# Antibody Fv substitutions against a DUF86 domain-containing protein

The target is a DUF86 domain-containing protein from Oscillospiraceae: MNNKDLNVAQHMVAHCERIERYLNRCNNSLDEFMNDELIQDGVTMQLLAMGELTTHFSEEFKLEHPTEIDWRNFKQLRNVCAHRYGTLDYKTIWDIVIGELPQVKIFFEGIIKE

Starting Fv, numbered sequentially along each chain: VH: QVQLVQSGAEVKKPGSSVKVSCKASGGFFSKNPLSWVRQAPGQGLEWMGWIYVHFGITNYAQKFQGRVIITADESSNTAYMELNSLKSEDTAVYYCAKEPLFFPSRRRPRNLEEDEIWGQGTMVTVSS VL: DIVLTQTPLSLPVSLGDQASISCRSSQSPEDYLLNNGSHWYLQKPGQSPKLLIYKISNRASGVPDRFSGSGSGTDFTLKISRVEAEDLGVYFCSQIQLGRITTFGAGTKLELK

A model of the two together, with the target as the first chain:
């Protein structure tokens, strides 16, 4: 793993930590999240940034981790979050964050500690 | 190693409630959700819901929405599942389960970071 | 909610036979960040379930290489190349969908003829 991949992984963890802080501000409540446009936008921006960050990993790094991360779908999440004409489905954003983000964070934390 | 130790068997009457505990022994709950799964005698596995122990965020299977309450006490490393308005169909073994981690770890080779861990199960019998 | 259809529900075998169990999902998996959450478990009598195959084709630690998984999130298969006595029990497929909603198949009982 090169220093560029390590730096990208560190930024991934930082985005996860911001999302966790934002969720804490809405009391980790789906109902409060669905009624708070500022938190919705903040979380969505972090996911968008993470999607962009996947393009900065080396191909060698991605090939070493084909079963842990869905690199193609992760990248395409950037496109879902970067709406220009559509309505963003915040229930889907919530489900991604509560259901998948914890394992993503643990993965990149493990990479950093290696 | 972390073990999940559940409370003992219970016999309940229809219409009552049961609260099953699941304590993490020898460690700490992971950041992954802790799930509750039940199995009626001679039947398959049925996911009921999960909780993020550290934050109290829950998600429930549609079938149990409104009857199940999953909670946790972070200070005691214990999770709870409460099932209300019991019927004879709720007779089952109730398991808590921690999902496995399939990611690299500095403490372990590139395989499971944490093994999948199931509690021993708690038999709940609902009879008149 | 999704439905996992597992076939067959009962699979009588002789030791040494090849066994094959399939699982079909009513909808495509909805994974955004993680790889597909389609798994296989074995539950032996009197025991809690144990993970055999994760993410369609990856063997869990300690699982013999006679177990293999293949397929897609909508149609995935477990194969045992040569059944041994320790392989008897009930096999469940499972799938994790958006929100980490978990569904199990009904189970396949692998038993001696």
């Amino acid at each position: 793993m090169n220093n560029k991949d390590l730096n990208v992984a560190q930024h991934m963890v930082a985005h996860c930590e911001r999302i966790e802080r934002y969720l804490n501000r809405c009391n980790n409540s789906l109902d409060e999240f669905m009624n708070d446009e500022l938190i919705q936008d903040g979380v969505t921006m972090q996911l968008l940034a993470m999607g962009e960050l996947t393009t900065h990993f080396s191909e060698e790094f991605k090939l070493e981790h084909p079963t842990e991360i869905d690199w193609r779908n992760f990248k395409q999440l950037r496109n879902v979050c970067a709406h220009r004409y559509g309505t963003l489905d915040y229930k889907t954003i919530w489900d991604i964050v509560i259901g998948e983000l914890p394992q993503v964070k643990i993965f990149f934390e493990g990479i950093i500690k290696e | 190693q972390v073990q999940l130790v559940q409370s003992g068997a219970e016999v309940k009457k229809p219409g009552s409630s049961v609260k099953v505990s699941c304590k993490a022994s020898g460690g700490f709950f992971s950041k992954n959700p802790l799930s509750w799964v039940r199995q009626a005698p001679g039947q398959g596995l049925e996911w009921m819901g999960w909780i993020y122990v550290h934050f109290g965020i829950t998600n429930y299977a549609q079938k149990f929405q409104g009857r199940v309450i999953i909670t946790a006490d972070e200070s005691s490393n214990t999770a709870y599942m409460e099932l209300n308005s019991l019927k004879s169909e709720d007779t089952a073994v109730y398991y808590c389960a921690k999902e496995p981690l399939f990611f690299p770890s500095r403490r372990r080779p590139r395989n499971l970071e944490e093994d999948e861990i199931w509690g021993q199960g708690t038999m709940v019998t609902v009879s008149s | 909610d999704i439905v996992l259809t597992q076939t067959p529900l009962s699979l009588p075998v002789s030791l040494g036979d090849q066994a094959s169990i399939s699982c079909r999902s009513s909808q495509s998996p909805e994974d955004y960040l993680l790889n597909n959450g389609s798994h296989w478990y074995l539950q032996k009598p009197g025991q809690s379930p144990k993970l055999l195959i994760y993410k369609i084709s990856n063997r869990a630690s300690g699982v013999p290489d006679r177990f293999s998984g293949s397929g897609s999130g909508t149609d995935f298969t477990l194969k045992i190349s040569r059944v041994e006595a320790e392989d008897l029990g009930v096999y469940f497929c499972s799938q994790i969908q958006l929100g980490r909603i978990t569904t199990f198949g009904a189970g396949t009982k692998l038993e001696l003829k």

All structures and binding outcomes here are computed predictions, with no experiment behind them.

## VH K31R and VH F55L

This candidate is compared with the starting design, and its binding is predicted to be better. In CDR-H1, VH R31 keeps the lysine's salt bridge to target E109 and its packing against I106. In CDR-H2, VH position 55 only grazes the target with either side chain. The one clear gain is elsewhere, as VL L33 now packs against target L101. The contacts don't show which substitution helps, and both are carried forward.

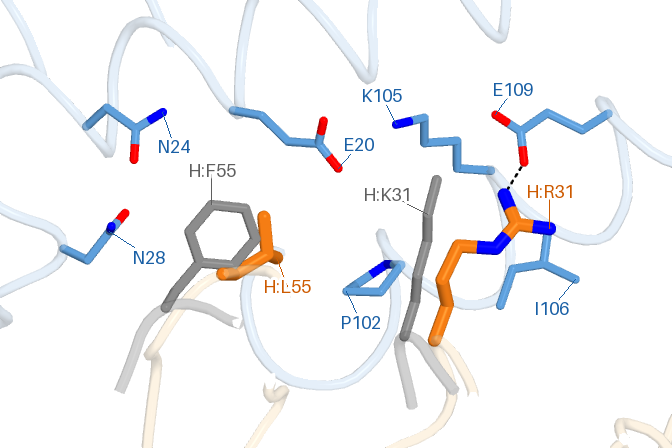
VH K31R and VH F55L near target N28, P102, I106 and E109, with old side chains gray, new ones orange and target residues blue. The close-ups each come from a single predicted structure, whose polar contacts are dashed; the discussion ignores those that don't recur across predictions.

## VH S105F

Note on VH S105F: predicted binding drops sharply. The serine in CDR-H3 only brushes target E68, and with phenylalanine there the complex has no reliable pose. A bulky ring may crowd the interface or reshape the loop, but there are no contacts to check that against. The serine stays.

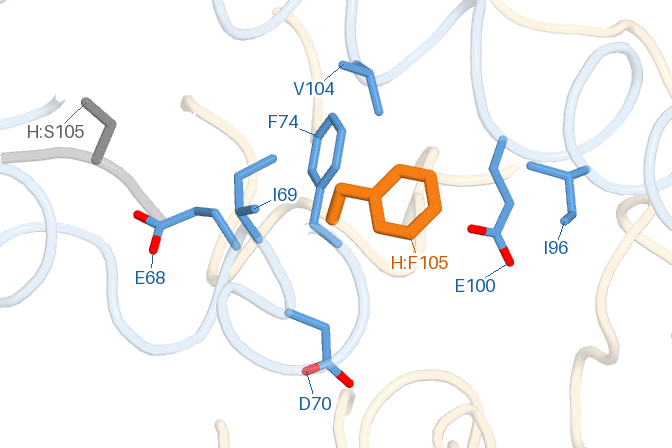
VH S105F overlaid on the earlier design's pose, near target E68, I69 and D70.

## VH L55R and VL L98Y

Here VH L55R and VL L98Y are examined together, and they weaken predicted binding. VH R55 reaches farther than leucine, packing against target E20 and hydrogen bonding to N24 and N28. In CDR-L3, VL Y98 keeps target D95 but trades I96 for T92. Other contacts appear too, including a backbone hydrogen bond between VL G99 and target D95.

Losing hydrophobic contact with target I96 could outweigh these gains, since exposed polar groups already hydrogen bond well with water. Neither substitution is isolated, and both are dropped.

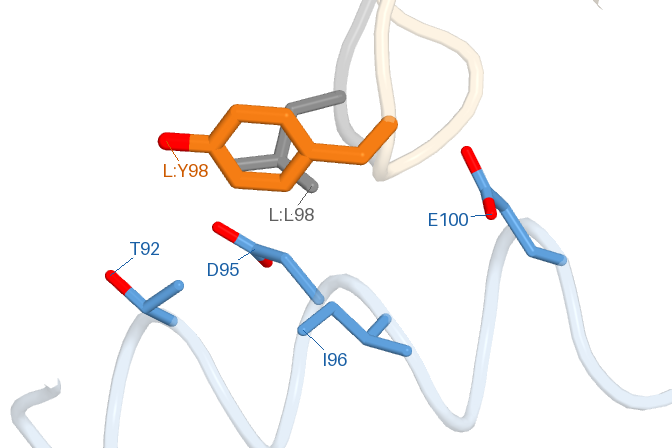
VL L98Y with target T92, D95 and I96.

## VL N35P

Set against the best design so far, VL N35P is predicted to bind about equally well. The asparagine in CDR-L1 hydrogen bonds to the backbone of the target loop at P66 through I69. Proline has no donor to offer and instead lies against target T67 through D70. Its packing and rigidity may make up for the missing bonds. With no net gain, asparagine is retained.

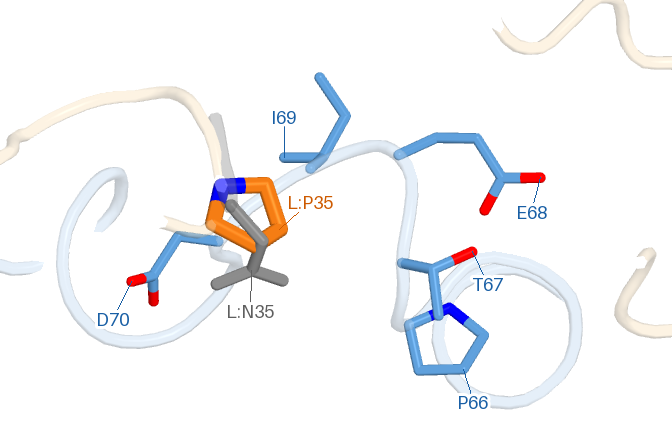
VL N35P beside the target loop from P66 to D70.

## VH I57L

Note on VH I57L: expected binding stays put. Both isomers pack against target N28 and I98 from CDR-H2, which suggests that this spot accepts either branching pattern in an aliphatic side chain of this size. VH F103 also picks up target I106, without shifting the outcome. Isoleucine stays.

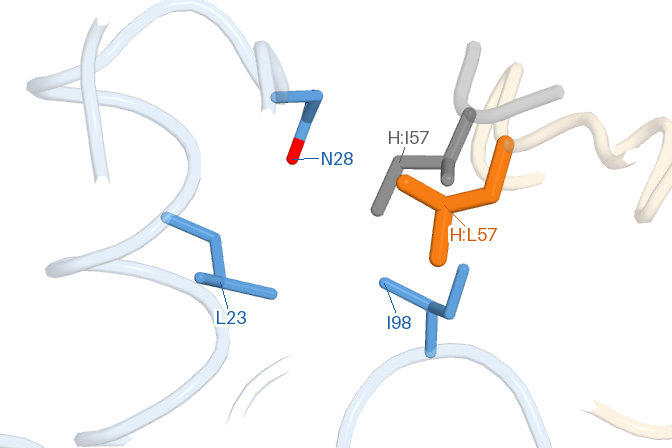
VH I57L with target L23, N28 and I98.

## VH N59G

The next candidate is VH N59G, and predicted binding is greatly diminished by it. The CDR-H2 asparagine rests against target I98, while glycine makes no lasting contact. A new contact between VL Y32 and target V80 doesn't rescue it. The drop is large for so modest a loss, so glycine's flexibility may also unsettle the strand that presents neighboring residues. It is not kept.

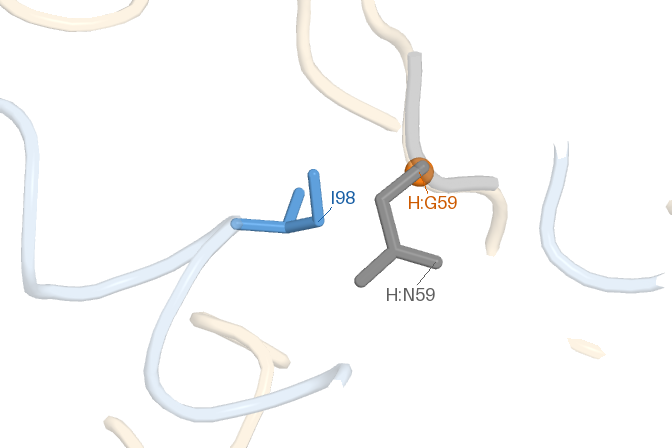
VH N59G next to target I98.

## VH I57V and VL R100S

Measured in the prediction against the best design so far, this pair binds far worse. Before the change, VH I57 packs against target N28 and I98, and VL R100 in CDR-L3 lies against target G99. Afterward, no trustworthy pose emerges. Both side chains get shorter and may no longer reach this part of the helix, but the blame can't be divided. Neither is carried forward.

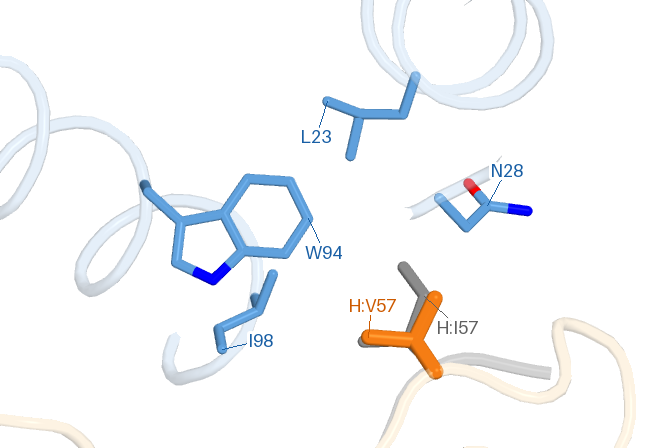
VH I57V placed on the earlier design's pose, with target N28, W94 and I98.

## VL Y32R

Note on VL Y32R: modelled binding holds about level. The CDR-L1 tyrosine packs against target I96, and its backbone hydrogen bonds to F74 and E100. Arginine instead forms a salt bridge with target E100 and a backbone hydrogen bond to N73. Next door, VL D31 loses its bond to target N73 and VL L33 loses L101. The new charge pair seems only to offset what is given up, and tyrosine remains.

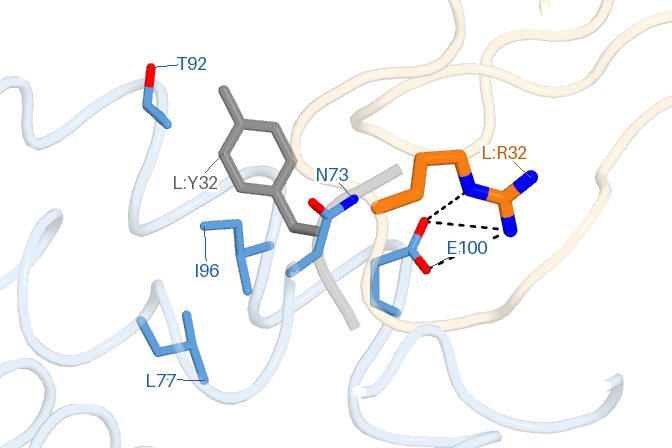
VL Y32R among target N73, I96 and E100.

## VH R107N and VL R100Y

Here VH R107N is combined with VL R100Y, and predicted binding falls steeply. VH R107 in CDR-H3 only skims target E114, and asparagine has no persistent contact. VL Y100 still packs against target G99. Elsewhere, VH F103 loses target E68 and VL L33 loses its backbone hydrogen bond to E100.

Removing two positive charges may hurt against this glutamate-rich surface. Both candidates so far that replace VL R100 fare badly, which hints that it matters, though each has a second substitution. Both arginines stay.

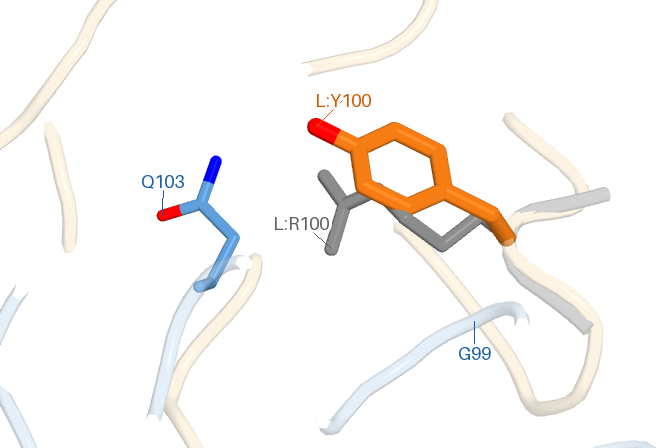
VL R100Y with target G99 and Q103.

## VH S105K and VL L34I

Compared with the best design so far, this candidate is predicted to bind equivalently. VH K105 makes no stable target contact. In CDR-L1, VL I34 keeps the backbone hydrogen bond to target E100 and the packing against E100 and Q103, losing only V104. Lysine appears to be tolerated where phenylalanine is not, perhaps because a flexible, charged chain can escape into solvent. Neither substitution is adopted.

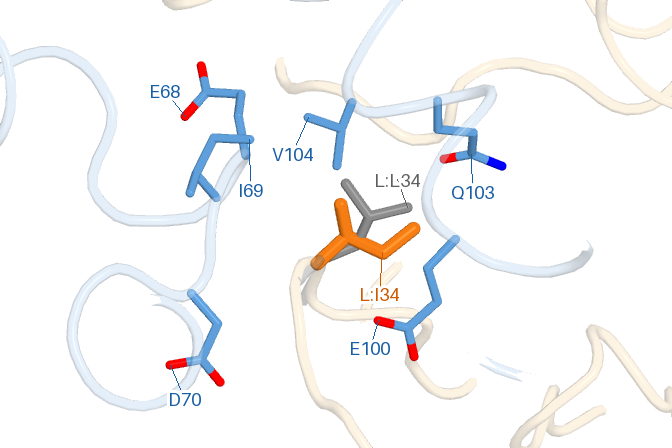
VL L34I with target E100, Q103 and V104.

## VH P33Y

Note on VH P33Y: predicted binding goes up. The proline in CDR-H1 scarcely reaches target Q103. Tyrosine packs against target I98, G99 and P102 and hydrogen bonds to the backbone of I98 and G99. VH N32 also gains a hydrogen bond to target Q103, while VL L33 lets go of L101.

Glycine leaves a shallow patch on a helix with its backbone exposed, which plausibly suits a flat ring tipped with a hydroxyl. VH Y33 joins the best design so far.

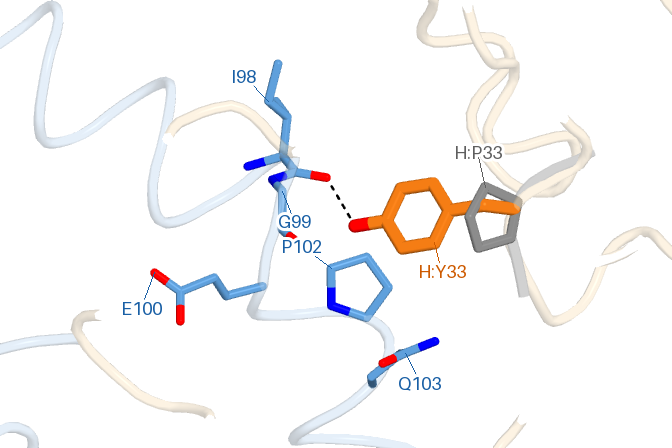
VH P33Y with target I98, G99 and P102.

## VL D31L

Here VL D31L is examined, and it enhances predicted binding. The CDR-L1 aspartate sits close to target E100, putting two negative charges together. Leucine packs against that glutamate instead and preserves the backbone hydrogen bond to target N73. Relief of repulsion is the likely reason, helped by the added packing. The gain comes even though VH R31 now lies near the like-charged target K105. VL L31 is carried forward.

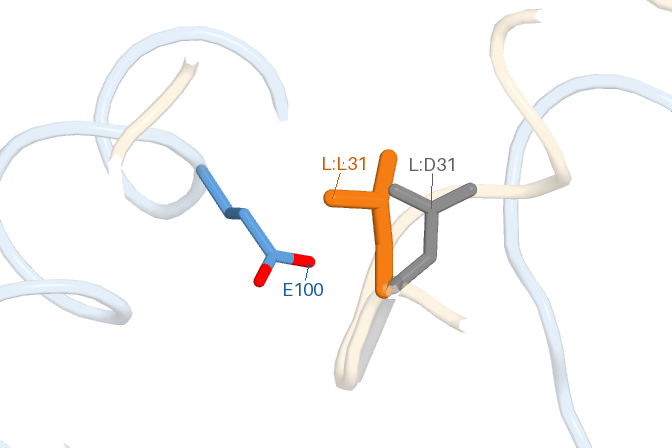
VL D31L beside target E100.

## VL N58D

The VL N58D candidate is judged against the best design so far, and its computed binding is about the same. Both residues make only glancing contact with target T67 from CDR-L2. The position is probably too peripheral for the added charge to matter. Asparagine is kept.

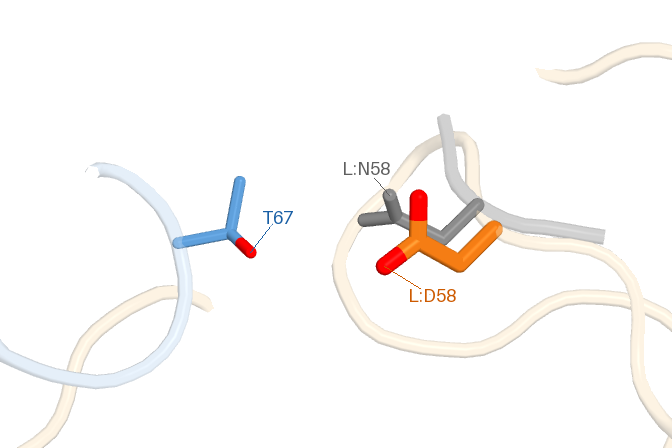
VL N58D near target T67.

## VL L34S

Note on VL L34S: predicted binding is essentially unchanged. Serine gives up the leucine's packing against target E100, Q103 and V104, but the backbone hydrogen bond to E100 survives. VH F102 gains packing and a hydrogen bond at target Q103, as VL R100 loses its bond to that residue and VL N35 loses one to target T67. The leucine's packing thus looks replaceable, perhaps because CDR-H3 fills in. Nothing is gained, so leucine stays.

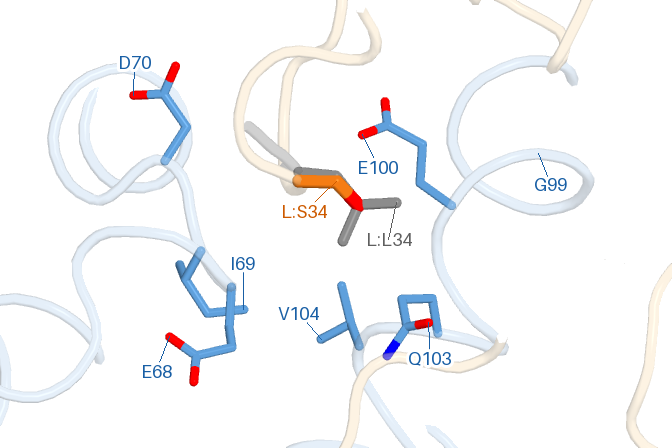
VL L34S with target E100, Q103 and V104.

## VL L34R

With VL L34R, predicted binding is diminished. Arginine keeps the backbone hydrogen bond to target E100, packs against Q103 and V104, and adds a hydrogen bond to Q103. It stops packing against target E100 and forms no salt bridge there. Meanwhile, VL Y32 no longer packs against target T92, nor VL N35 against T67.

Since serine is tolerated, lost packing at this position is an unlikely explanation by itself. A long, charged side chain more probably disturbs how CDR-L1 sits. It is dropped.

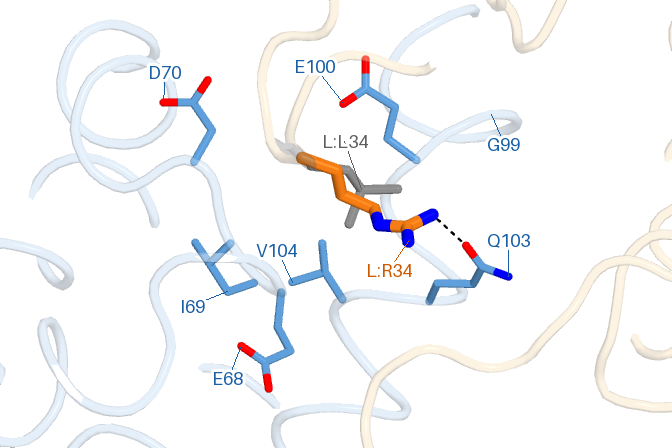
VL L34R with target E100, Q103 and V104.

## VH L55D and VL N58S

This pair is weighed against the best design so far, and its predicted binding is equivalent. The backbone of VH L55 hydrogen bonds to target N28, whereas aspartate only brushes it. VL S58 loses an already faint contact with target T67. VH N59 packs against target I98 again, and VL L98 loses I96. Both substituted positions appear to lie at a forgiving rim, and neither change is retained.

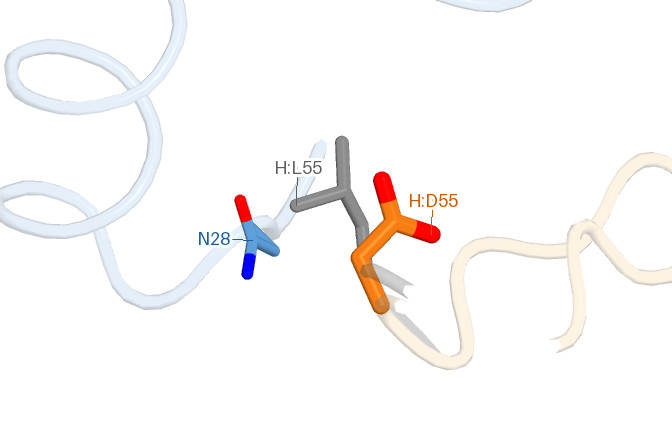
VH L55D near target N28.

## The best design overall

The best design carries VH K31R, VH P33Y, VH F55L and VL D31L. It is predicted to bind far better than the start, with a confidently modelled interface.

Its sequence: VH: QVQLVQSGAEVKKPGSSVKVSCKASGGFFSRNYLSWVRQAPGQGLEWMGWIYVHLGITNYAQKFQGRVIITADESSNTAYMELNSLKSEDTAVYYCAKEPLFFPSRRRPRNLEEDEIWGQGTMVTVSS VL: DIVLTQTPLSLPVSLGDQASISCRSSQSPELYLLNNGSHWYLQKPGQSPKLLIYKISNRASGVPDRFSGSGSGTDFTLKISRVEAEDLGVYFCSQIQLGRITTFGAGTKLELK

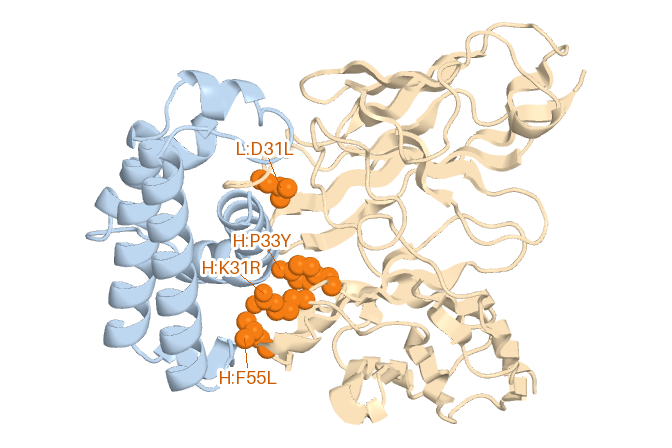
The whole final complex, with the target pale blue, the binder pale orange and side chains that differ from the start as orange spheres.

## What this target wants from a binder

The predictions favor a binder that covers the target's helical surface from T92 to E109 and holds the neighboring stretch from P66 to F74. VL L31 through L34 grip the region around target E100, largely through backbone hydrogen bonds, with VL L33 packed among target F74, I96, L101 and V104. VL N35 and VL K55 bond to the backbone of the adjacent target loop.

The clearest predicted gains come from tyrosine at VH 33, over target G99 and P102, and leucine in place of an acid at VL 31, beside target E100. Around target I98, the models support keeping VH W50, isoleucine or leucine at VH 57, and asparagine at VH 59. A basic residue at VH 31 pairs with target E109. Keeping leucine at VL 98 and arginine at VL 100 is prudent, though that evidence comes only from paired substitutions.

The predictions disfavor glycine at VH 59, phenylalanine at VH 105 and arginine at VL 34, although VL 34 accepts isoleucine or serine. Rim positions such as VL 58 offer little, and extra hydrogen bonds or salt bridges bring no predicted gain in the candidates where they come at the cost of existing packing.